The target is a bacterial DUF523 domain-containing protein.

Target sequence: MLVSACLLGCRCRWDGRDKLDAALVGRIGSDAVAFCPEEAAGLGTPRPRASFQGGDGEAVWSGKARVLDEHGRDVTRDFKRGAARALAAALGAGLTSAVLKEGSPSCGTGWVEVEGVRVGGVGVTAALFARAGLMTAPA

Starting nanobody, numbered sequentially along the chain: EVQLVESGGGLVQTGGSLRLSCTASGSISSFLLIGWYRQVPGTQYELVAGIDNTDFDFYEDSVKGRFTISRDNAKNTLYLQMNSLKPEDTGMYYCAGVPRLPRSASWGQGTQVTVSS

Backbone model:
């Protein structure tokens, strides 16, 4: 299964921290493939915090929304590229499932923040994975 | 299920060009994202180039300016024009697509590209 890298202790979040989930690590063992779509997009760590404008990750793939960083830069293309790279890693390893960091503009599976408001929705990577037929679960 | 078939791979000298084709058994416009992926020996699969349903294209940094992705919806074919080829471009190249509707991703069998020095 592919797992958001910060959940496995990788310090690749926008603020350079992790979100280690020790219970998840114990359940998955050595079979996890760690991946950070935002680092894979070339955005670096640390990086300005990113958020949605106009809708969630589904809306991004429909051309109706975008992802902006806190400096006002449009990073939508970078988020799409990172999602495509994450999918390549998952499909190339023959994976059928992913555990994704909840609330992330890339990885959220149940909710994200759009223009500062928590809404039901999905991140850019989560949307692509669901459309590719991967099972996604929050962490 | 839409099948994807790659062609156009082969052996080429450094600095040479190849054009890869990927023909879909159904409508290529049915994909949210379709693109080219490669596995270079000793590495993970990587995105080479992709194009979404709004013609928003993406390139891996090492191929940007050398490779061009395009599609012909009338022929249900995706292309990758590869110019200025280098030995590090050697690998198995796959065409893959993510449907607009929730379904399994489509993945081709691959075509080998070998760039000799």
């Amino acid at each position: 299964m592919l797992v958001s890298a910060c959940l496995l202790g990788c310090r690749c979040r926008w603020d350079g921290r992790d979100k280690l989930d020790a219970a998840l690590v114990g359940r998955i063992g050595s079979d996890a493939v760690a991946f950070c779509p935002e680092e894979a997009a070339g955005l670096g760590t640390p990086r300005p915090r990113a958020s949605f404008q106009g809708g969630d990750g589904e809306a991004v793939w429909s051309g109706k929304a975008r992802v902006l960083d806190e400096h006002g830069r449009d990073v939508t293309r970078d988020f799409k590229r990172g999602a495509a790279r994450a999918l390549a890693a998952a499909l190339g390893a023959g994976l059928t499932s992913a555990v994704l960091k909840e609330g992330s503009p890339s990885c959220g599976t149940g909710w994200v923040e759009v223009e500062g408001v928590r809404v039901g929705g999905v991140g850019v990577t989560a949307a692509l994975f669901a459309r590719a037929g991967l099972m996604t679960a929050p962490a | 299920e839409v099948q994807l078939v790659e062609s156009g791979g082969g052996l080429v000298q450094t600095g040479g060009s190849l054009r890869l084709s990927c023909t879909a058994s159904g409508s290529i416009s049915s994909f949210l994202l379709i693109g080219w992926y490669r596995q270079v020996p000793g590495t993970q699969y990587e995105l080479v180039a992709g194009i979404d349903n709004t013609d928003f294209d993406f390139y891996e940094d090492s191929v940007k300016g050398r490779f061009t992705i395009s599609r012909d919806n009338a022929k249900n074919t995706l292309y990758l024009q590869m110019n200025s080829l280098k030995p590090e471009d050697t690998g198995m190249y796959y065409c893959a697509g993510v449907p607009r509707l929730p379904r399994s991703a489509s993945w081709g069998q691959g075509t080998q590209v070998t760039v000799s020095s």

All structures and binding outcomes here are computed predictions, not measurements.

## Candidate 1

How does L33A/S104E compare with the starting nanobody, our initial working design? It comes out behind in the prediction. The binder's Leu33, in CDR1, rests against target Leu128, while Ser104, in CDR3, only grazes target Ala132 and Gly133. Alanine offers less hydrophobic surface and glutamate adds a charge, so either could be responsible. The candidate cannot be placed reliably on the target, and neither mutation is kept.

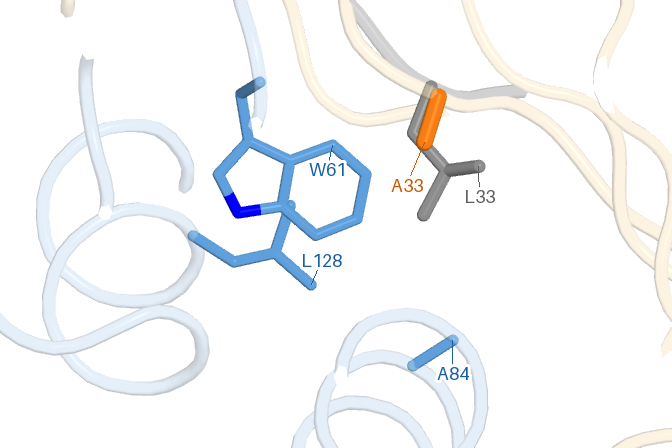
L33A near target Trp61, Ala84 and Leu128, with the old side chain gray, the new one orange and target residues blue. Throughout, dashed lines are the polar contacts of just the one model drawn; the text follows the consensus of the predictions, so the two can differ.

## Candidate 2

What does V98I do in CDR3? Computed binding goes down. The binder's Val98 nestles among target Leu128, Arg131 and Ala132. Isoleucine is only one carbon larger, which suggests a snug site, although the new pose is too uncertain to show a clash. Valine stays.

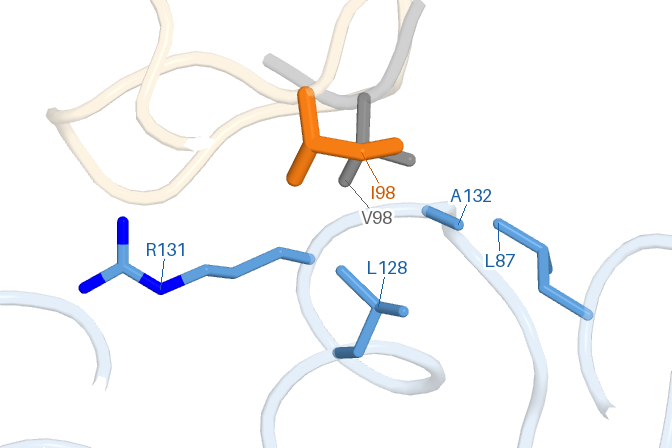
V98I beside target Leu87, Leu128, Arg131 and Ala132.

## Candidate 3

What happens with L32E/P99N? Predicted affinity falls. The binder's Leu32, in CDR1, lies against target Trp61 and Arg131, and Pro99, in CDR3, brushes the same arginine. Glutamate puts a charge beside an aromatic ring, and asparagine removes proline's restraint on the loop. With no dependable pose, these possible costs cannot be separated, and the pair is dropped.

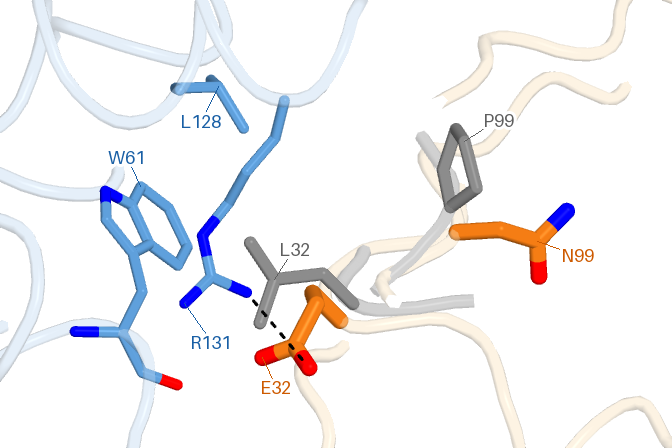
L32E/P99N near target Trp61, Leu128 and Arg131.

## Candidate 4

Where does V98L/P99G rank? Lower than the working design, and its placement is uncertain. Leucine changes the size and branching of the side chain facing target Leu128, Arg131 and Ala132, while glycine loosens the backbone next to it. The result fits a preference for valine at binder position 98, but the glycine could also be the cause. Neither is adopted.

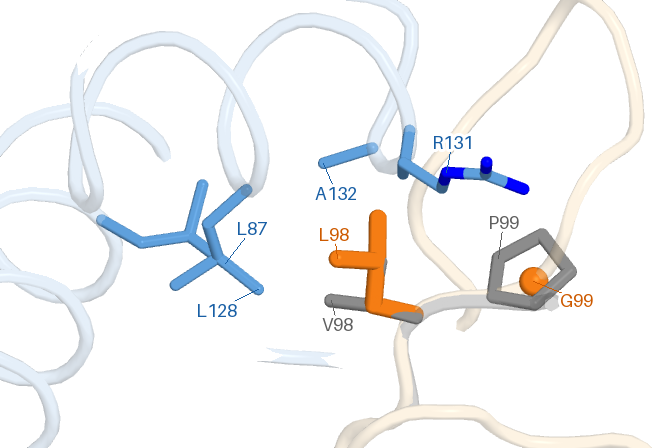
V98L/P99G, laid onto the earlier design's pose, with target Leu87, Leu128, Arg131 and Ala132.

## Candidate 5

What is the effect of S104Q alone? Computed binding drops, and no reliable pose emerges. The binder's Ser104 makes only glancing contact with target Ala132 and Gly133, so lost contacts explain little. Both glutamine and the earlier glutamate are longer than serine, and a small residue may simply suit this part of CDR3. Serine remains.

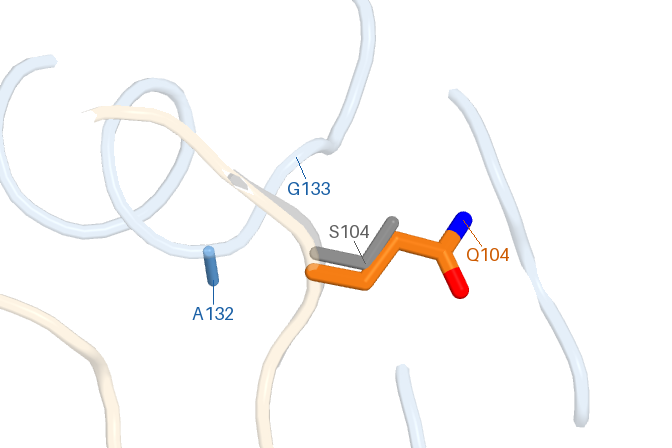
S104Q next to target Ala132 and Gly133.

## Candidate 6

How does L32Q/R103V fare? It falls behind in the prediction. Glutamine replaces the binder's hydrophobic contact with target Trp61 and Arg131 with a polar group. Valine shortens CDR3's Arg103, which only skims target Arg131, Ala132 and Gly133. The new arrangement is too uncertain to blame either mutation, and the working design is unchanged.

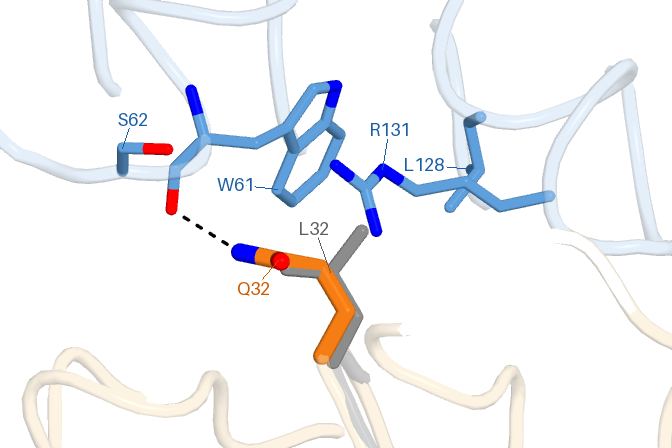
L32Q near target Trp61, Ser62, Leu128 and Arg131.

## Candidate 7

What follows from L32F/D52P? The candidate ranks lower, without a trustworthy pose. Phenylalanine could in principle suit the surface of target Trp61. However, proline removes the salt bridge from the binder's Asp52 to target Lys80 and may distort CDR2. The result therefore says little about an aromatic ring at binder position 32 by itself. Both mutations are set aside.

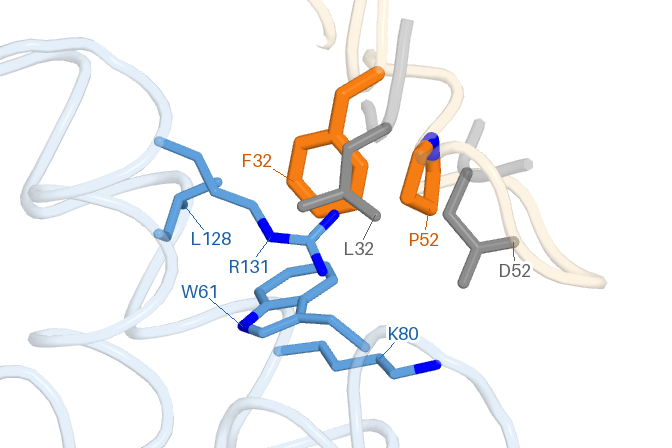
L32F/D52P with target Trp61, Lys80, Leu128 and Arg131.

## Candidate 8

What does L33G do by itself? Predicted affinity declines, and the binder's position becomes uncertain. Glycine removes the side chain that meets target Leu128 and also makes the backbone more flexible. Together with the alanine in candidate 1, this suggests that binder position 33 needs some hydrophobic bulk. Leucine is retained.

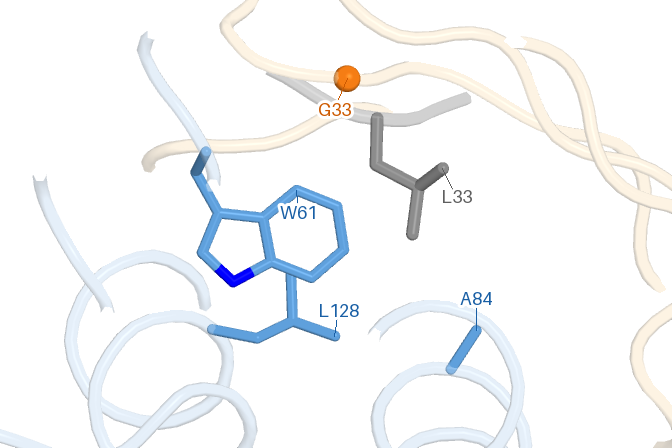
L33G near target Trp61, Ala84 and Leu128.

## Candidate 9

How does T54G in CDR2 compare? It comes out ahead in the prediction. Neither threonine nor glycine holds a steady contact with the target, so the effect appears indirect. The binder's neighboring Asp55 gains a backbone hydrogen bond to target Arg77, and its Pro102 settles against target Arg131. Meanwhile, binder Phe58 loses touch with target Lys80, and binder Ala105 no longer presses against target Ala132.

Glycine allows backbone angles that threonine disfavors, which may let CDR2 turn more comfortably. T54G enters the working design.

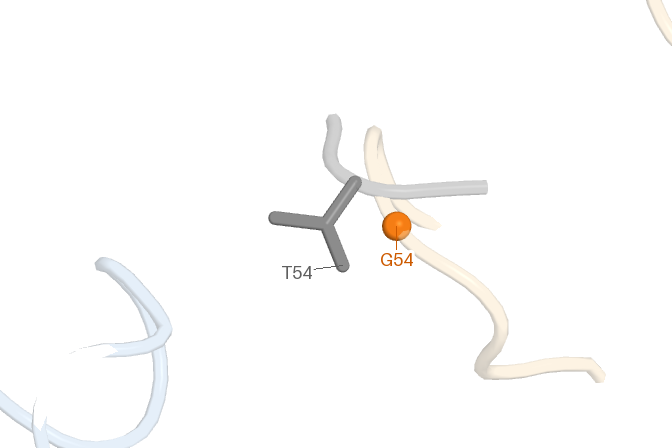
T54G, with no target residue close enough to be drawn.

## Candidate 10

What happens when D52S/P102F is added? Computed binding goes down sharply, and the candidate has no dependable pose. Serine cannot keep the salt bridge between binder Asp52 and target Lys80. Phenylalanine replaces the compact, rigid Pro102 that lies against target Arg131. Changes at both CDR2 and CDR3 might account for so large a loss, but their shares are unknown. Neither is kept.

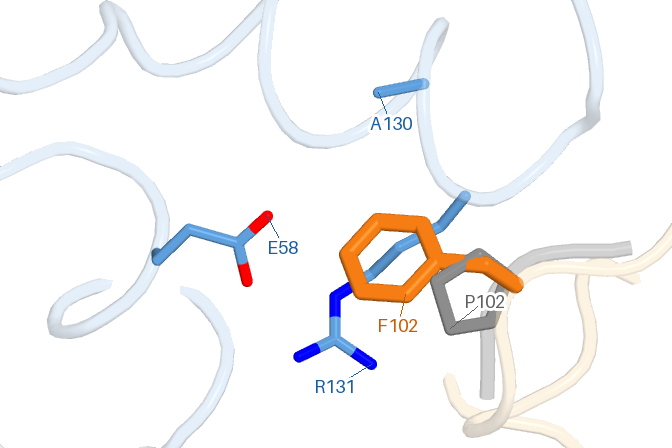
P102F near target Glu58, Ala130 and Arg131.

## Candidate 11

How does L32E perform alone on the current working design? Predicted affinity falls. The binder's glutamate still touches target Trp61 and Arg131, and even forms a salt bridge with the arginine, but binder Pro102 loses its contact with that same residue. The charge pair probably fails to repay the cost of taking a carboxylate out of water and placing it beside tryptophan. A new salt bridge need not be a net gain, and Leu32 stays.

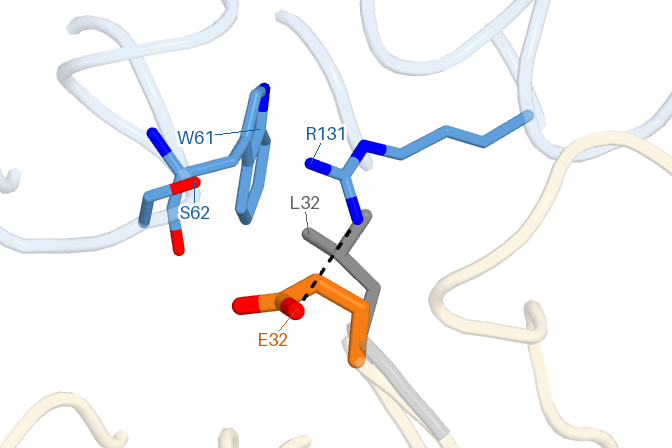
L32E beside target Trp61, Ser62 and Arg131.

## Candidate 12

What comes of L32W/R100Y? Computed binding goes up. Where the binder's leucine reached target Trp61 and Arg131, tryptophan also reaches Glu58, Ala127 and Leu128. Its broad ring plausibly covers this helical surface more fully.

In CDR3, Tyr100 has no steady target contact, whereas Arg100 made a backbone hydrogen bond to target Arg131. Binder Arg103 also loses its backbone bond to that residue, and binder Leu33 takes over from Leu47 in touching target Ala84. The contacts point toward tryptophan, though this candidate alone cannot divide the credit. Both mutations are carried forward.

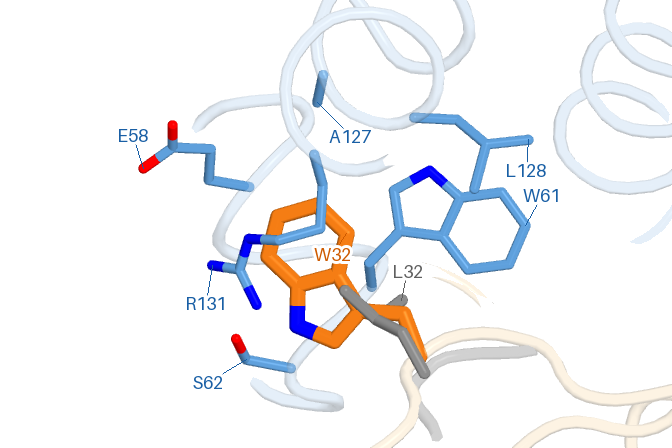
L32W among target Glu58, Trp61, Ser62, Ala127, Leu128 and Arg131.

## Candidate 13

What does the reversal W32L do, with the binder's Tyr100 left in place? The design ranks lower. Leucine retreats to target Trp61 and Arg131, giving up Glu58, Ala127 and Leu128, and the contact with target Ala84 passes from binder Leu33 back to Leu47. This isolates a predicted benefit from Trp32, most likely its wider coverage. Tryptophan stays in the working design.

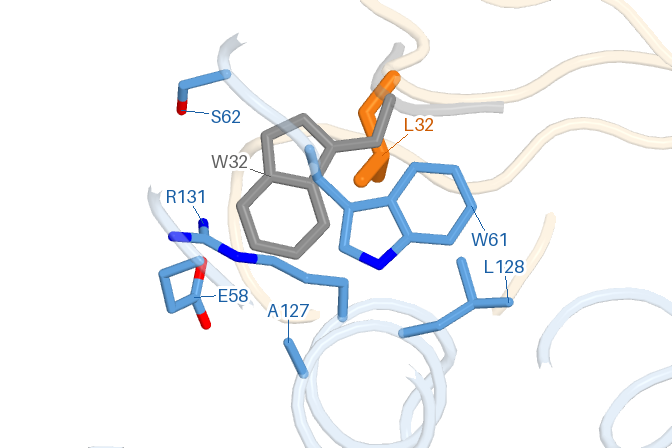
W32L among target Glu58, Trp61, Ser62, Ala127, Leu128 and Arg131.

## Candidate 14

What is the effect of F58L in CDR2? Predicted affinity is about the same. The binder's phenylalanine lies against target Arg81 and Ala84, while leucine touches Arg81 and Arg85. Binder Ala105 also regains its contact with target Ala132. Either hydrophobic side chain seems able to lean on the nonpolar stem of an arginine, so the ring appears dispensable. The working design keeps Phe58.

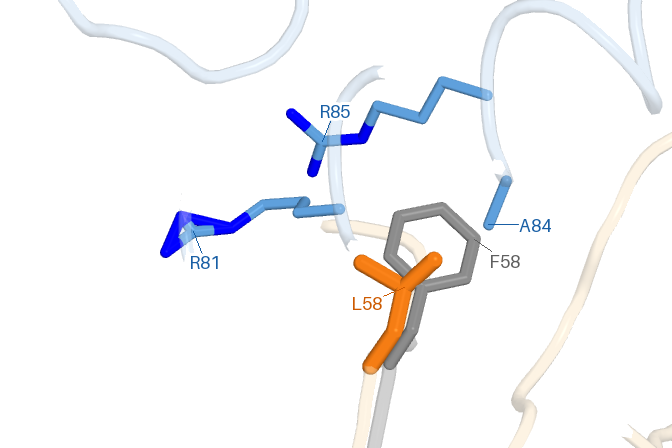
F58L near target Arg81, Ala84 and Arg85.

## Candidate 15

Where does D57I/R103N land? It is roughly level in the prediction. Isoleucine removes the salt bridge from CDR2's Asp57 to target Arg77, and neither arginine nor asparagine at binder position 103 holds a steady contact. Binder Asp55 loses its backbone bond to target Arg77, and binder Leu33 slips off target Trp61. However, binder Asn53 gains a hydrogen bond to the backbone of that tryptophan. The changes may offset one another, or the salt bridge may contribute little. The pair is not adopted.

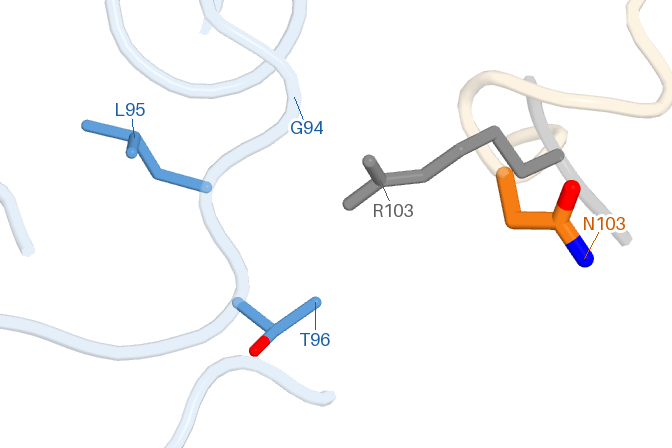
R103N near target Gly94, Leu95 and Thr96.

## Candidate 16

How does F56D in CDR2 compare? Computed binding hardly moves. The binder's phenylalanine lies along target Arg77, Lys80 and Arg81, whereas aspartate touches only Arg77 but forms a salt bridge with it. Binder Asn53 gains hydrogen bonds to target Lys80 and the backbone of target Trp61. The binder also loses Leu33's contact with target Trp61 and Asp55's backbone bond to target Arg77. This basic patch seems to accept charge pairing and nonpolar contact about equally. Phe56 remains.

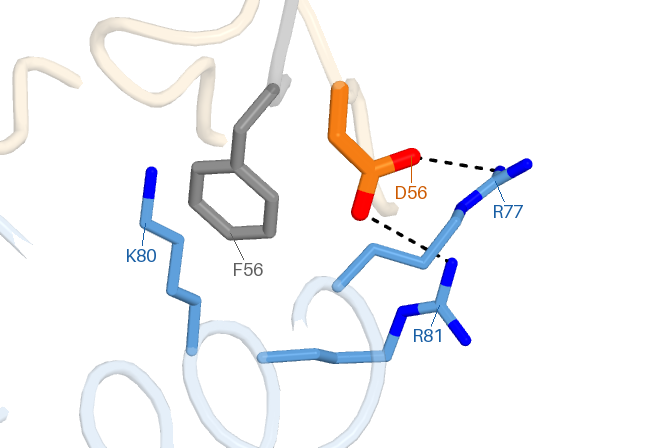
F56D beside target Arg77, Lys80 and Arg81.

## Candidate 17

What does F58L/R103L do? Predicted affinity rises. The binder's Leu58 keeps the contact with target Arg81 but not Ala84. Leu103 settles against Gly133 and Leu134 in a target loop, where Arg103 had no steady partner. Elsewhere, binder Asp55 gains a salt bridge with target Arg77, and binder Leu33 loses contact with target Trp61.

Because F58L alone made little difference, R103L is the likely source of the gain, at least alongside Leu58. Leucine probably suits this nonpolar spot better than arginine or asparagine. The shorter valine appeared only with L32Q on an earlier design, so it offers no clean comparison. Both mutations join the working design.

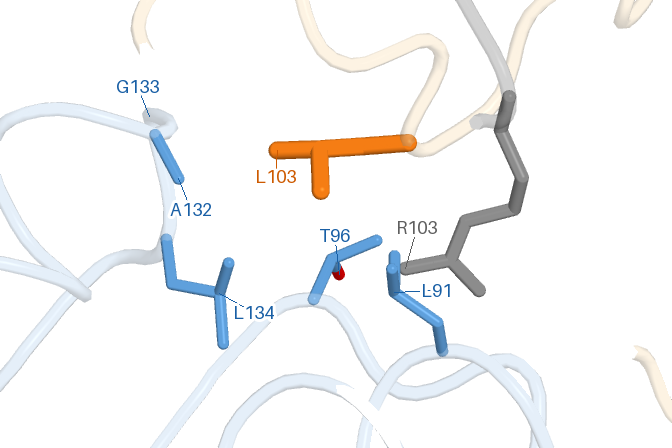
R103L, with the old binder laid onto the new pose, near target Leu91, Thr96, Ala132, Gly133 and Leu134.

## What the target wants

The best design overall is candidate 17, which carries L32W/T54G/F58L/R100Y/R103L. It ranks far higher than the starting nanobody, and its predicted interface is moderately confident.

Final sequence: EVQLVESGGGLVQTGGSLRLSCTASGSISSFWLIGWYRQVPGTQYELVAGIDNGDFDLYEDSVKGRFTISRDNAKNTLYLQMNSLKPEDTGMYYCAGVPYLPLSASWGQGTQVTVSS

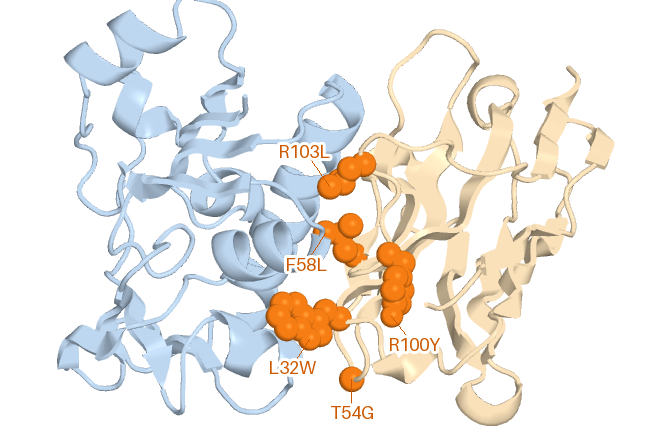
The final complex, with the target pale blue, the binder pale orange and side chains that differ from the start as orange spheres.

The predictions favor well-fitted hydrophobic side chains on the surface around target Trp61, Leu128 and Arg131. The binder does best with a broad tryptophan at position 32, leucine at 33 and a compact valine at 98. Leucine at binder position 103 extends the coverage to target Gly133 and Leu134. Binder Tyr37, Leu47, Leu101 and Trp107 cover target Leu87, Ala88 and Leu91, although none of them was varied.

The target's basic patch is met by binder aspartates: Asp52 pairs with Lys80, Asp55 and Asp57 with Arg77, and framework Asp61 with Arg85. Asp52 looks worth keeping, though it was only replaced alongside other mutations. Nearby, the predictions favor glycine at binder position 54 and tolerate phenylalanine or aspartate at 56 and phenylalanine or leucine at 58.

In the binder, the predictions argue against glutamate or a return to leucine at 32, stripping away the side chain at 33, and enlarging Val98 or Ser104. Pro99 and Pro102 are best left alone, with the caveat that neither was changed by itself.